# Mutating a minibinder against the molybdopterin synthase sulfur carrier subunit

The target is the molybdopterin synthase sulfur carrier subunit from Xanthomonadales.

Target sequence: MSVTVTVLYFASLREAAGIEREQVQTAAADLRALYAELDARHGLRWPSQRLRVAVDGAFVGWDDALREGSEVVFIPPVSGG

Starting binder: QNKKAARLLIAIIELAKEDGWSKDTVQNYLSDVKGLSGEMQRKIAKLKEAKTDEEKNAILDELKALA

Structure prediction before any mutation:
């Protein structure tokens, strides 16, 4: 069975995806697999090790499972300040 | 949902302070968060007026307090 999540794309990821958010139905086992699926679909250009991932406003691990109805945010690297 | 938006805002602020993001960078990321109040949106816009990191961080702390 798959789950449905809402994915938010910030900054350079929004530019790469061409959208700021989407609902995604996925059978991905974890956030790493979800990102790989979305990277293949949109050409997001960053490997996951360069990003941070948050679910429902909390930073999580790339090997954490997805939850139905959650909001997943990928935060690309930024130049230092 | 406003709760998810508030948590995401707090997470972004904490990362921006830890990693030393510029005011323009943190403002751009916070502007992408949907579901924030008008008061929060106006305070996010005021980040461009910060002249020092101390002023930037004070605005960020006020945003966390509103969330």
């Amino acid at each position: 069975m798959s789950v449905t999540v809402t994915v938010l794309y910030f900054a350079s990821l929004r530019e790469a995806a061409g959208i700021e958010r989407e609902q995604v139905q996925t059978a991905a086992a974890d956030l790493r697999a979800l990102y790989a699926e979305l990277d293949a679909r949109h050409g997001l250009r960053w490997p996951s090790q360069r990003l941070r991932v948050a679910v429902d406003g909390a930073f999580v691990g790339w090997d954490d499972a997805l939850r139905e109805g959650s909001e997943v945010v990928f935060i690309p690297p930024v130049s230092g300040g | 949902q406003n709760k998810k938006a508030a948590r995401l805002l707090i997470a972004i602020i904490e990362l921006a302070k830890e990693d030393g993001w510029s005011k323009d960078t943190v403002q751009n990321y916070l502007s992408d968060v949907k579901g924030l109040s008008g008061e929060m949106q106006r305070k996010i816009a005021k980040l461009k007026e910060a002249k020092t990191d101390e002023e930037k961080n004070a605005i960020l702390d006020e945003l966390k307090a509103l969330a």

Nothing here is measured at the bench; all structures and effects on binding are model predictions.

## Variant 1: A11P, D32N, K34M

The binder's Ala11, in helix 1, rests on target Phe59. Its Asp32, in helix 2, touches target Phe10 and pairs with target Arg14, while its loop residue Lys34 pairs with target Glu20.

With these mutations in place, predicted binding falls sharply. No reliable pose emerges. Proline probably distorts the helix, and the other two mutations remove charges that formed salt bridges.

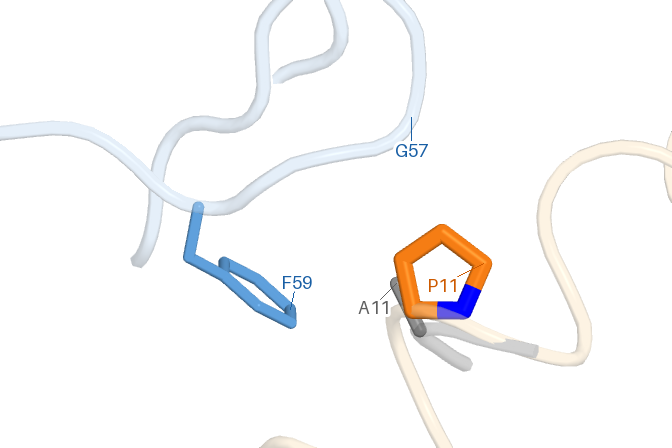
A11P beside target Gly57 and Phe59, with the old side chain gray, the new one orange and target residues blue. In every panel, a dashed line is a polar contact in that particular model; the discussion ignores those that don't recur across predictions.

## Variant 2: G20T, W21T, D32E

In the binder's first connecting loop, Gly20 has no stable partner and Trp21 lies on target Val78. Binder Asp32 meets target Phe10 and Arg14.

Once these mutations are in the sequence, affinity is expected to be lower. The binder's placement is uncertain. Losing the large indole or the flexible glycine may unsettle the loop.

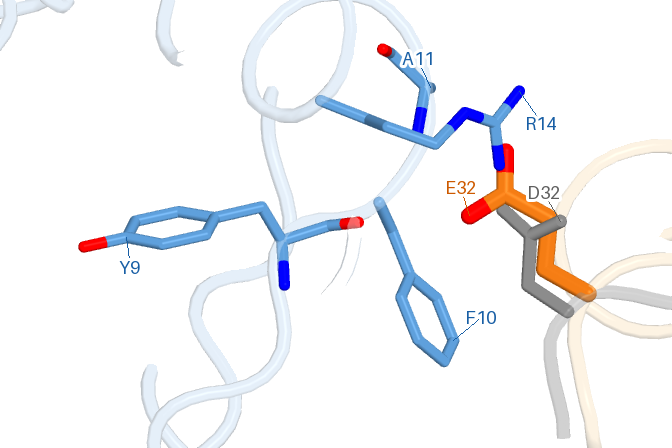
D32E, overlaid on the earlier pose, near target Tyr9, Phe10, Ala11 and Arg14.

## Variant 3: A11L, D32Q

Binder Ala11 reaches only target Phe59, and binder Asp32 sits against target Phe10 and Arg14.

Modelled affinity following these mutations turns out higher, and this becomes the working design. Leu11 spreads across target Gly57, Ala58 and Phe59. Gln32 gives up the salt bridge, but hydrogen bonds to target Arg14 and the target Tyr9 backbone, and touches target Phe10 and Glu20. Binder Arg7, Leu8 and Tyr29 lose some contact. Leucine plausibly fills space that alanine left open, though either mutation could supply the gain.

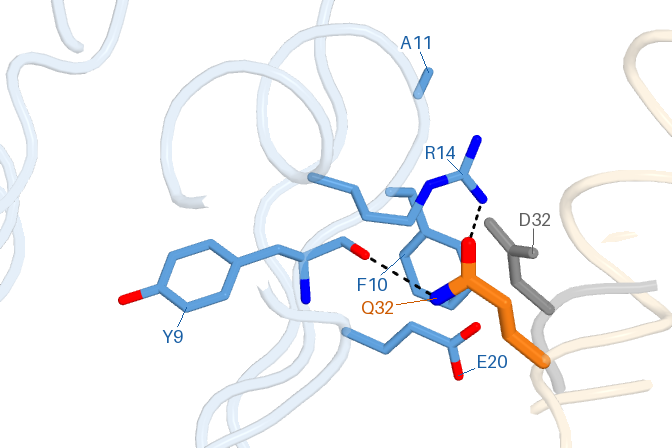
D32Q among target Tyr9, Phe10, Ala11, Arg14 and Glu20.

## Variant 4: R7K, L15F, K34A

In binder helix 1, Arg7 hydrogen bonds to the backbone of target Asp56, and Leu15 covers target Phe59 and Ile75. Binder Lys34 only grazes target Arg21.

With this set in place, computed binding drops steeply. No trustworthy pose is found. A rigid phenyl ring may fit poorly in the space leucine occupied.

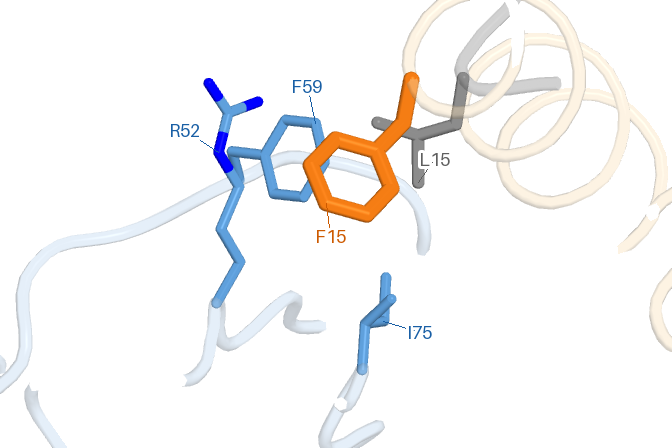
L15F beside target Arg52, Phe59 and Ile75.

## Variant 5: K4E, E14Q, Y29Q

In binder helix 1, Lys4 pairs with target Asp56 and bonds to the target Gly69 backbone, while Glu14 is unengaged. Tyr29, in binder helix 2, covers target Phe10, Ala11 and Val78.

Once these changes are made, predicted affinity is higher, and all three carry forward. The pose shifts. Glu4 touches target Leu8 and forms a salt bridge with target Arg21, despite the like charge of target Glu71 nearby. Gln14 brushes target Phe59, and Gln29 keeps only target Val78. Binder Arg7 now pairs with target Glu71 and binder Leu8 reaches target Phe10, although some backbone hydrogen bonds disappear. The benefit may come from the reseating as a whole.

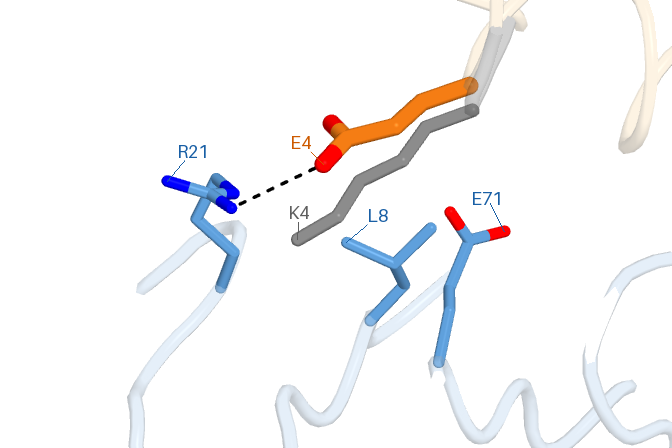
K4E near target Leu8, Arg21 and Glu71, with the old binder overlaid on the new pose.

## Variant 6: I10V, K34R, E49D

Binder Lys34 touches target Glu20, close to the positive charge of target Arg14. The binder's Ile10 (helix 1) and Glu49 (helix 3) make no lasting contact.

Affinity following these mutations is computed to be higher, and they join the working design. Arg34 forms a salt bridge with target Glu20, while Val10 and Asp49 stay off the interface. Arginine's longer reach may help, but its contribution is not isolated.

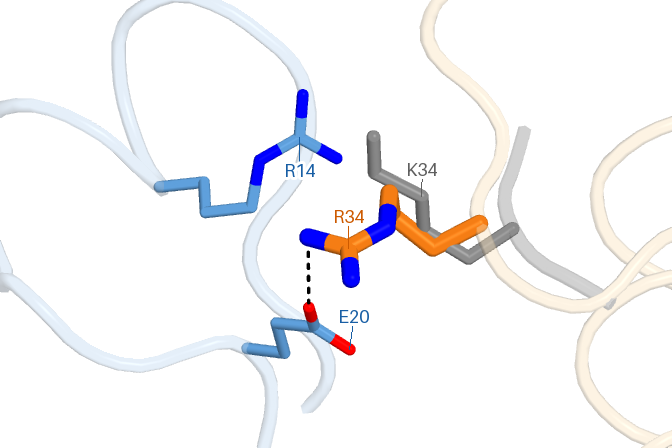
K34R with target Arg14 and Glu20.

## Variant 7: E4K, T25D, K64V

Binder Glu4 meets target Leu8, Arg21 and Glu71. The binder's Thr25 (helix 2) touches target Val78, and its Lys64 (helix 4) is unengaged.

With these substitutions in place, predicted binding falls. Lys4 pairs with target Glu71, Asp25 stays on target Val78, and binder Gln29 bonds to the target Pro76 backbone. Binder Arg7 leaves target Gly57. The cost of placing a carboxylate against valine may outweigh the new polar contacts.

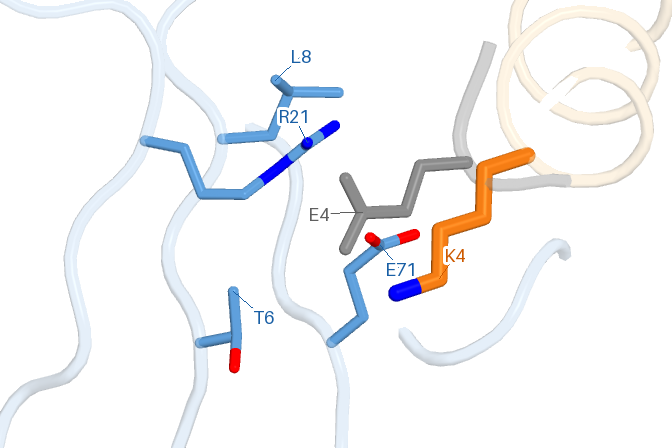
E4K among target Thr6, Leu8, Arg21 and Glu71.

## Variant 8: L11W, V33F, R34K

Binder Leu11 nestles among target Ala54, Gly57, Ala58, Phe59 and Ile75. In the binder loop, Val33 touches target Phe10 and Arg34 pairs with target Glu20.

Once these mutations are introduced, expected affinity is much lower. The model finds no convincing arrangement. Tryptophan probably overfills leucine's site, and Phe33 may add crowding.

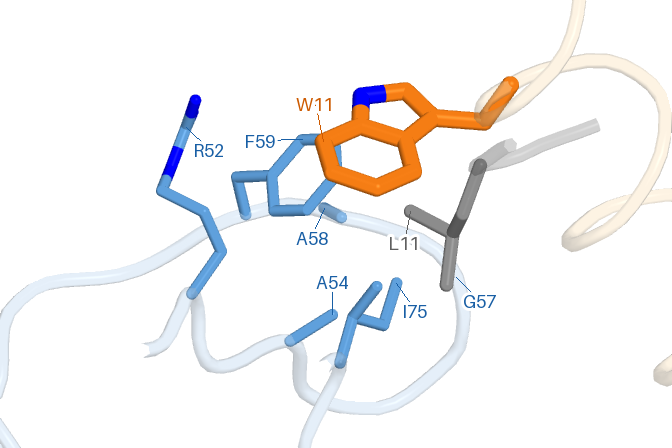
L11W, overlaid on the earlier pose, among target Arg52, Ala54, Gly57, Ala58, Phe59 and Ile75.

## Variant 9: T25D, V26T, N28R

Of these binder helix 2 residues, only Thr25 steadily touches the target, at Val78.

Predicted affinity following these changes comes out lower. Asp25 still meets target Val78, Arg28 bonds to the target Ser79 backbone, and binder Gln32 gains a hydrogen bond to target Arg14. Both variants containing T25D lose ground, suggesting that charge suits this nonpolar contact poorly, though neither tests it alone.

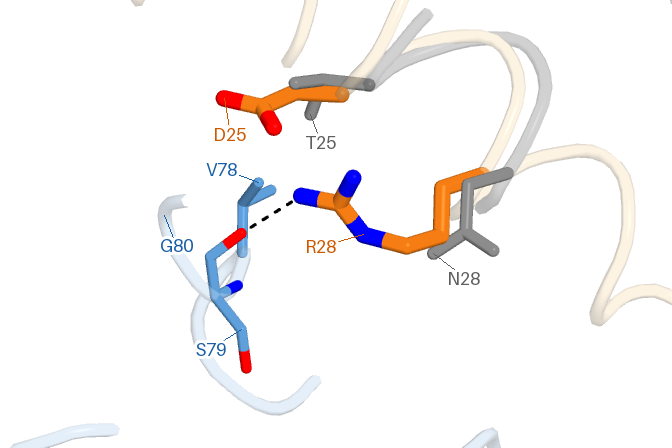
T25D and N28R near target Val78, Ser79 and Gly80.

## Variant 10: L8I, Q29F, Q32S

The binder's Leu8 (helix 1) lies on target Phe10 and Ile75, and its Gln29 on target Val78. Its Gln32 touches target Phe10 and Ala11, with a backbone hydrogen bond to target Arg14.

With these mutations in place, modelled binding falls a long way. Ile8 meets target Leu8, Phe10 and Val73 but leaves Ile75. Phe29 covers target Phe10, Ala11, Pro76 and Val78, and Ser32 retains only the backbone bond. Lost packing may matter, but the contacts do not explain so large a drop.

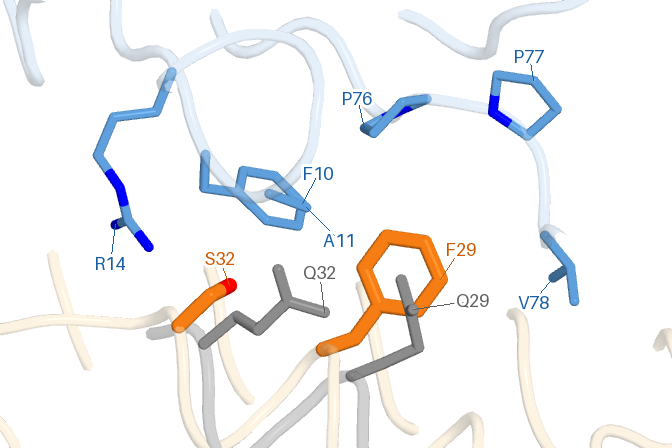
Q29F and Q32S with target Phe10, Ala11, Arg14, Pro76 and Val78.

## Variant 11: W21I, Q32Y, R34N

The binder's Trp21 rests on target Val78, its Gln32 meets target Phe10, Ala11 and Arg14, and its Arg34 pairs with target Glu20.

Once all three are in the sequence, computed affinity is far lower. The pose is unresolved. Tyrosine may be too bulky at position 32, or isoleucine too small to replace the indole.

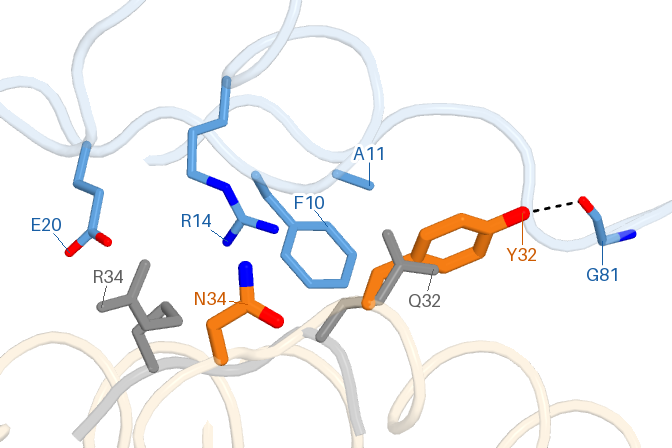
Q32Y and R34N near target Phe10, Ala11, Arg14 and Glu20.

## Variant 12: E4P, R7I

Binder Glu4 pairs with target Arg21. Binder Arg7 lies along target Asp56 and Gly57 and pairs with target Glu71.

Affinity following this pair is predicted to be lower. Pro4 touches only target Leu8 and Ile7 only target Glu71, while binder Leu11 gains target Val73. Both salt bridges vanish; leaving target Glu71 beside a nonpolar side chain may be part of the cost.

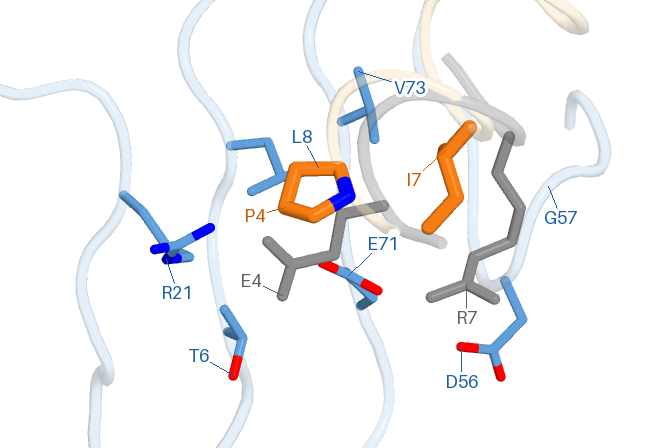
E4P and R7I among target Leu8, Arg21, Asp56, Gly57 and Glu71.

## Variant 13: Q29W, V33D, R34Y

Binder Gln29, Val33 and Arg34 contact target Val78, Phe10 and Glu20, respectively.

With these changes in place, predicted binding weakens greatly. No dependable pose remains. Asp33 would put a charge against an aromatic ring, and the two large new side chains may be hard to accommodate.

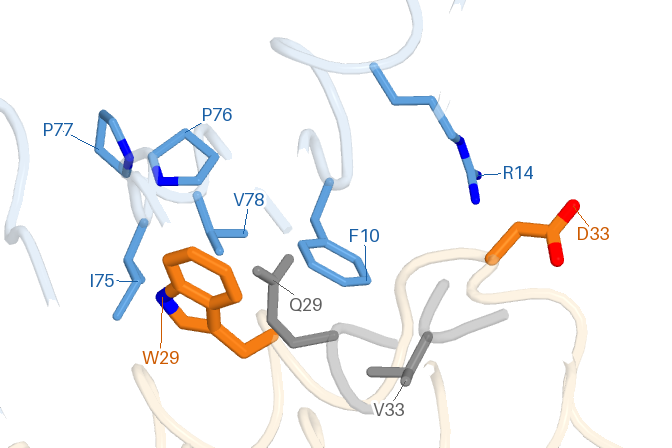
Q29W and V33D near target Phe10, Arg14, Ile75 and Val78.

## Variant 14: L11V, Q14W

Binder Leu11 fills the site around target Ala54, Phe59 and Ile75, while binder Gln14 skims target Phe59.

Once both mutations are present, modelled affinity is much lower. The binder cannot be placed with confidence. Valine is shorter than leucine and less suited to helices, so it may underfill the site, although Trp14 could also interfere.

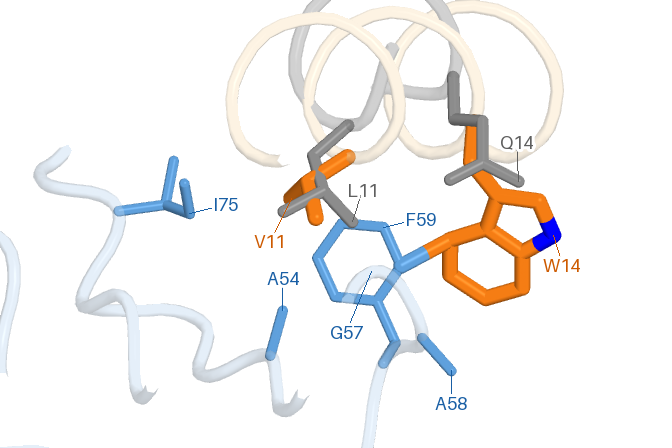
L11V and Q14W beside target Ala54, Gly57, Ala58, Phe59 and Ile75.

## Variant 15: Q1S, I12L, K64V

Ile12, in binder helix 1, touches target Phe10. Gln1 and Lys64, near the binder's ends, have no steady partners.

Computed affinity following these mutations turns out higher, and the working design takes all three. Leu12 reaches both target Phe10 and Ile75, while Ser1 and Val64 remain unengaged. The wider nonpolar contact is the likeliest reason, and the gain comes even though binder Arg34 loses its salt bridge to target Glu20.

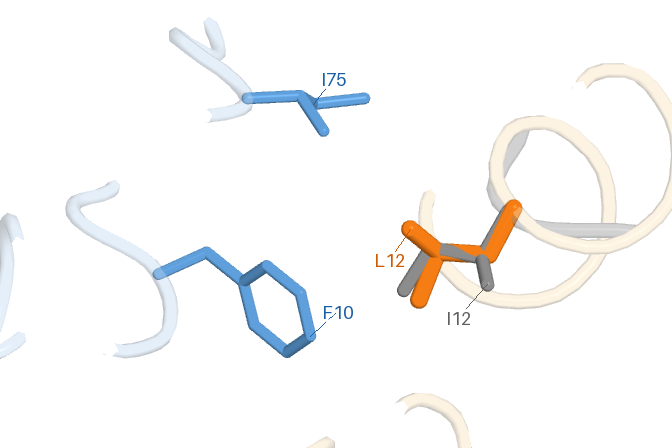
I12L with target Phe10 and Ile75.

## Variant 16: L11Q, L15W

Binder Leu11 and Leu15 share target Phe59 and Ile75, and Leu15 also touches target Arg52.

With this pair in place, expected binding plunges. No clear pose forms. Glutamine would bury a polar amide in a nonpolar site, and tryptophan may crowd the neighboring surface.

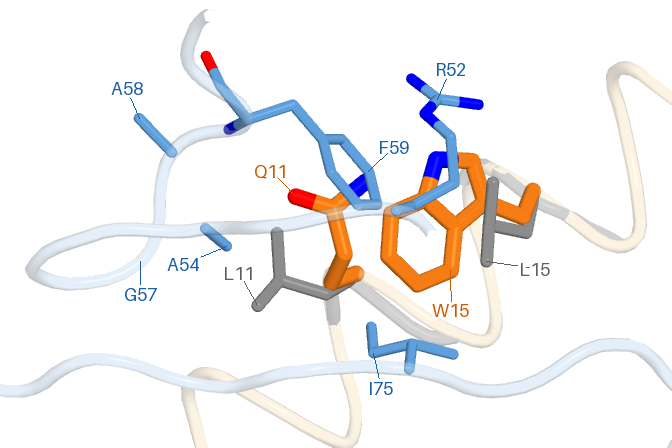
L11Q and L15W, overlaid on the earlier pose, near target Arg52, Ala54, Phe59 and Ile75.

## Variant 17: E4K, L11K, L12I

The binder's Glu4 pairs with target Arg21, its Leu11 occupies the site by target Phe59, and its Leu12 spans target Phe10 and Ile75.

Once these mutations are in, predicted affinity is far lower. The docking is uncertain. Burying lysine's charge at position 11 is a likely penalty, and Ile12 may surrender leucine's extra packing.

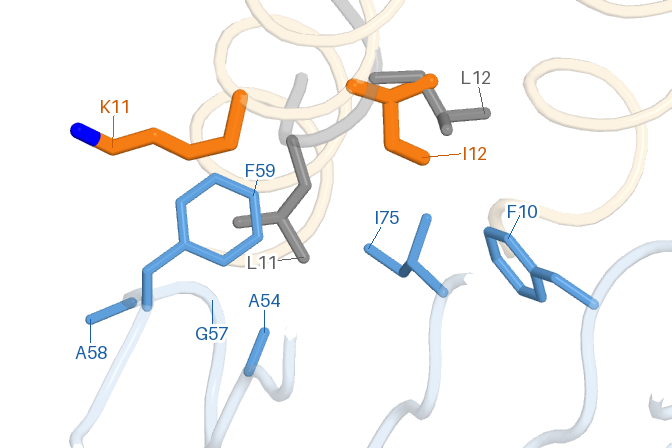
L11K and L12I among target Phe10, Ala54, Phe59 and Ile75.

## Variant 18: E4G, R34N

Binder Glu4 touches target Leu8 and lies between target Arg21 and Glu71. Binder Arg34 touches target Arg14 and Glu20.

Modelled affinity following these mutations turns out about unchanged, and the working design stays as it is. Gly4 makes only glancing contact with target Leu8 and Glu71, Asn34 hydrogen bonds to target Glu20, and binder Arg7 gains target Asp56. Each old side chain faced both opposite and like charges, so its net contribution may have been small.

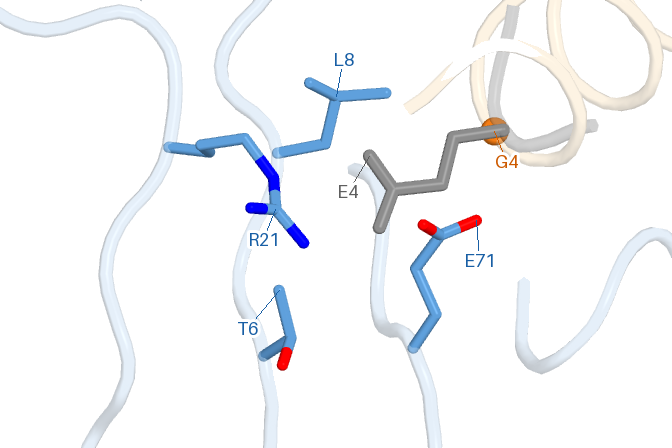
E4G near target Thr6, Leu8, Arg21 and Glu71.

## The final design

Variant 15 is the best design, with a confidently modelled interface and predicted binding far stronger than at the start. It carries Q1S, K4E, I10V, A11L, I12L, E14Q, Y29Q, D32Q, K34R, E49D and K64V.

Final sequence: SNKEAARLLVLLIQLAKEDGWSKDTVQNQLSQVRGLSGEMQRKIAKLKDAKTDEEKNAILDELVALA

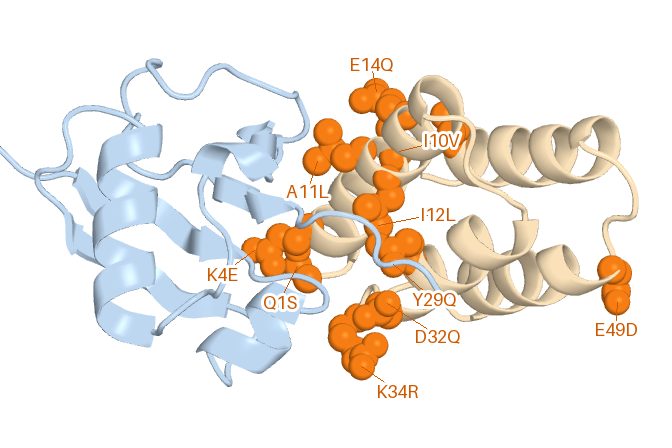
The final complex, with the target pale blue, the binder pale orange and side chains that differ from the start as orange spheres.

## What this target wants

The predictions favor leucines at binder positions 8, 11, 12 and 15, forming a helical face over target Phe10, Phe59 and Ile75. Position 11 looks especially selective: every variant replacing its leucine, whether with a larger, smaller, polar or charged residue, fares much worse, though always alongside other mutations.

Around this core, the favored binder holds target Val78 with Trp21 and the neutral Thr25 and Gln29, and target Phe10 with Gln32 and the nonpolar Val33. Binder Arg7 and Glu18 supply complementary charges for target Glu71 and Arg52. Binder positions 4 and 34 face mixed charges and appear not to need a charge of their own.

The predictions weigh against proline in helix 1, new aromatic bulk at the interface, and acidic side chains against target Val78 or Phe10. They favor a close nonpolar fit, and extra polar contacts at the rim do not reliably improve computed binding.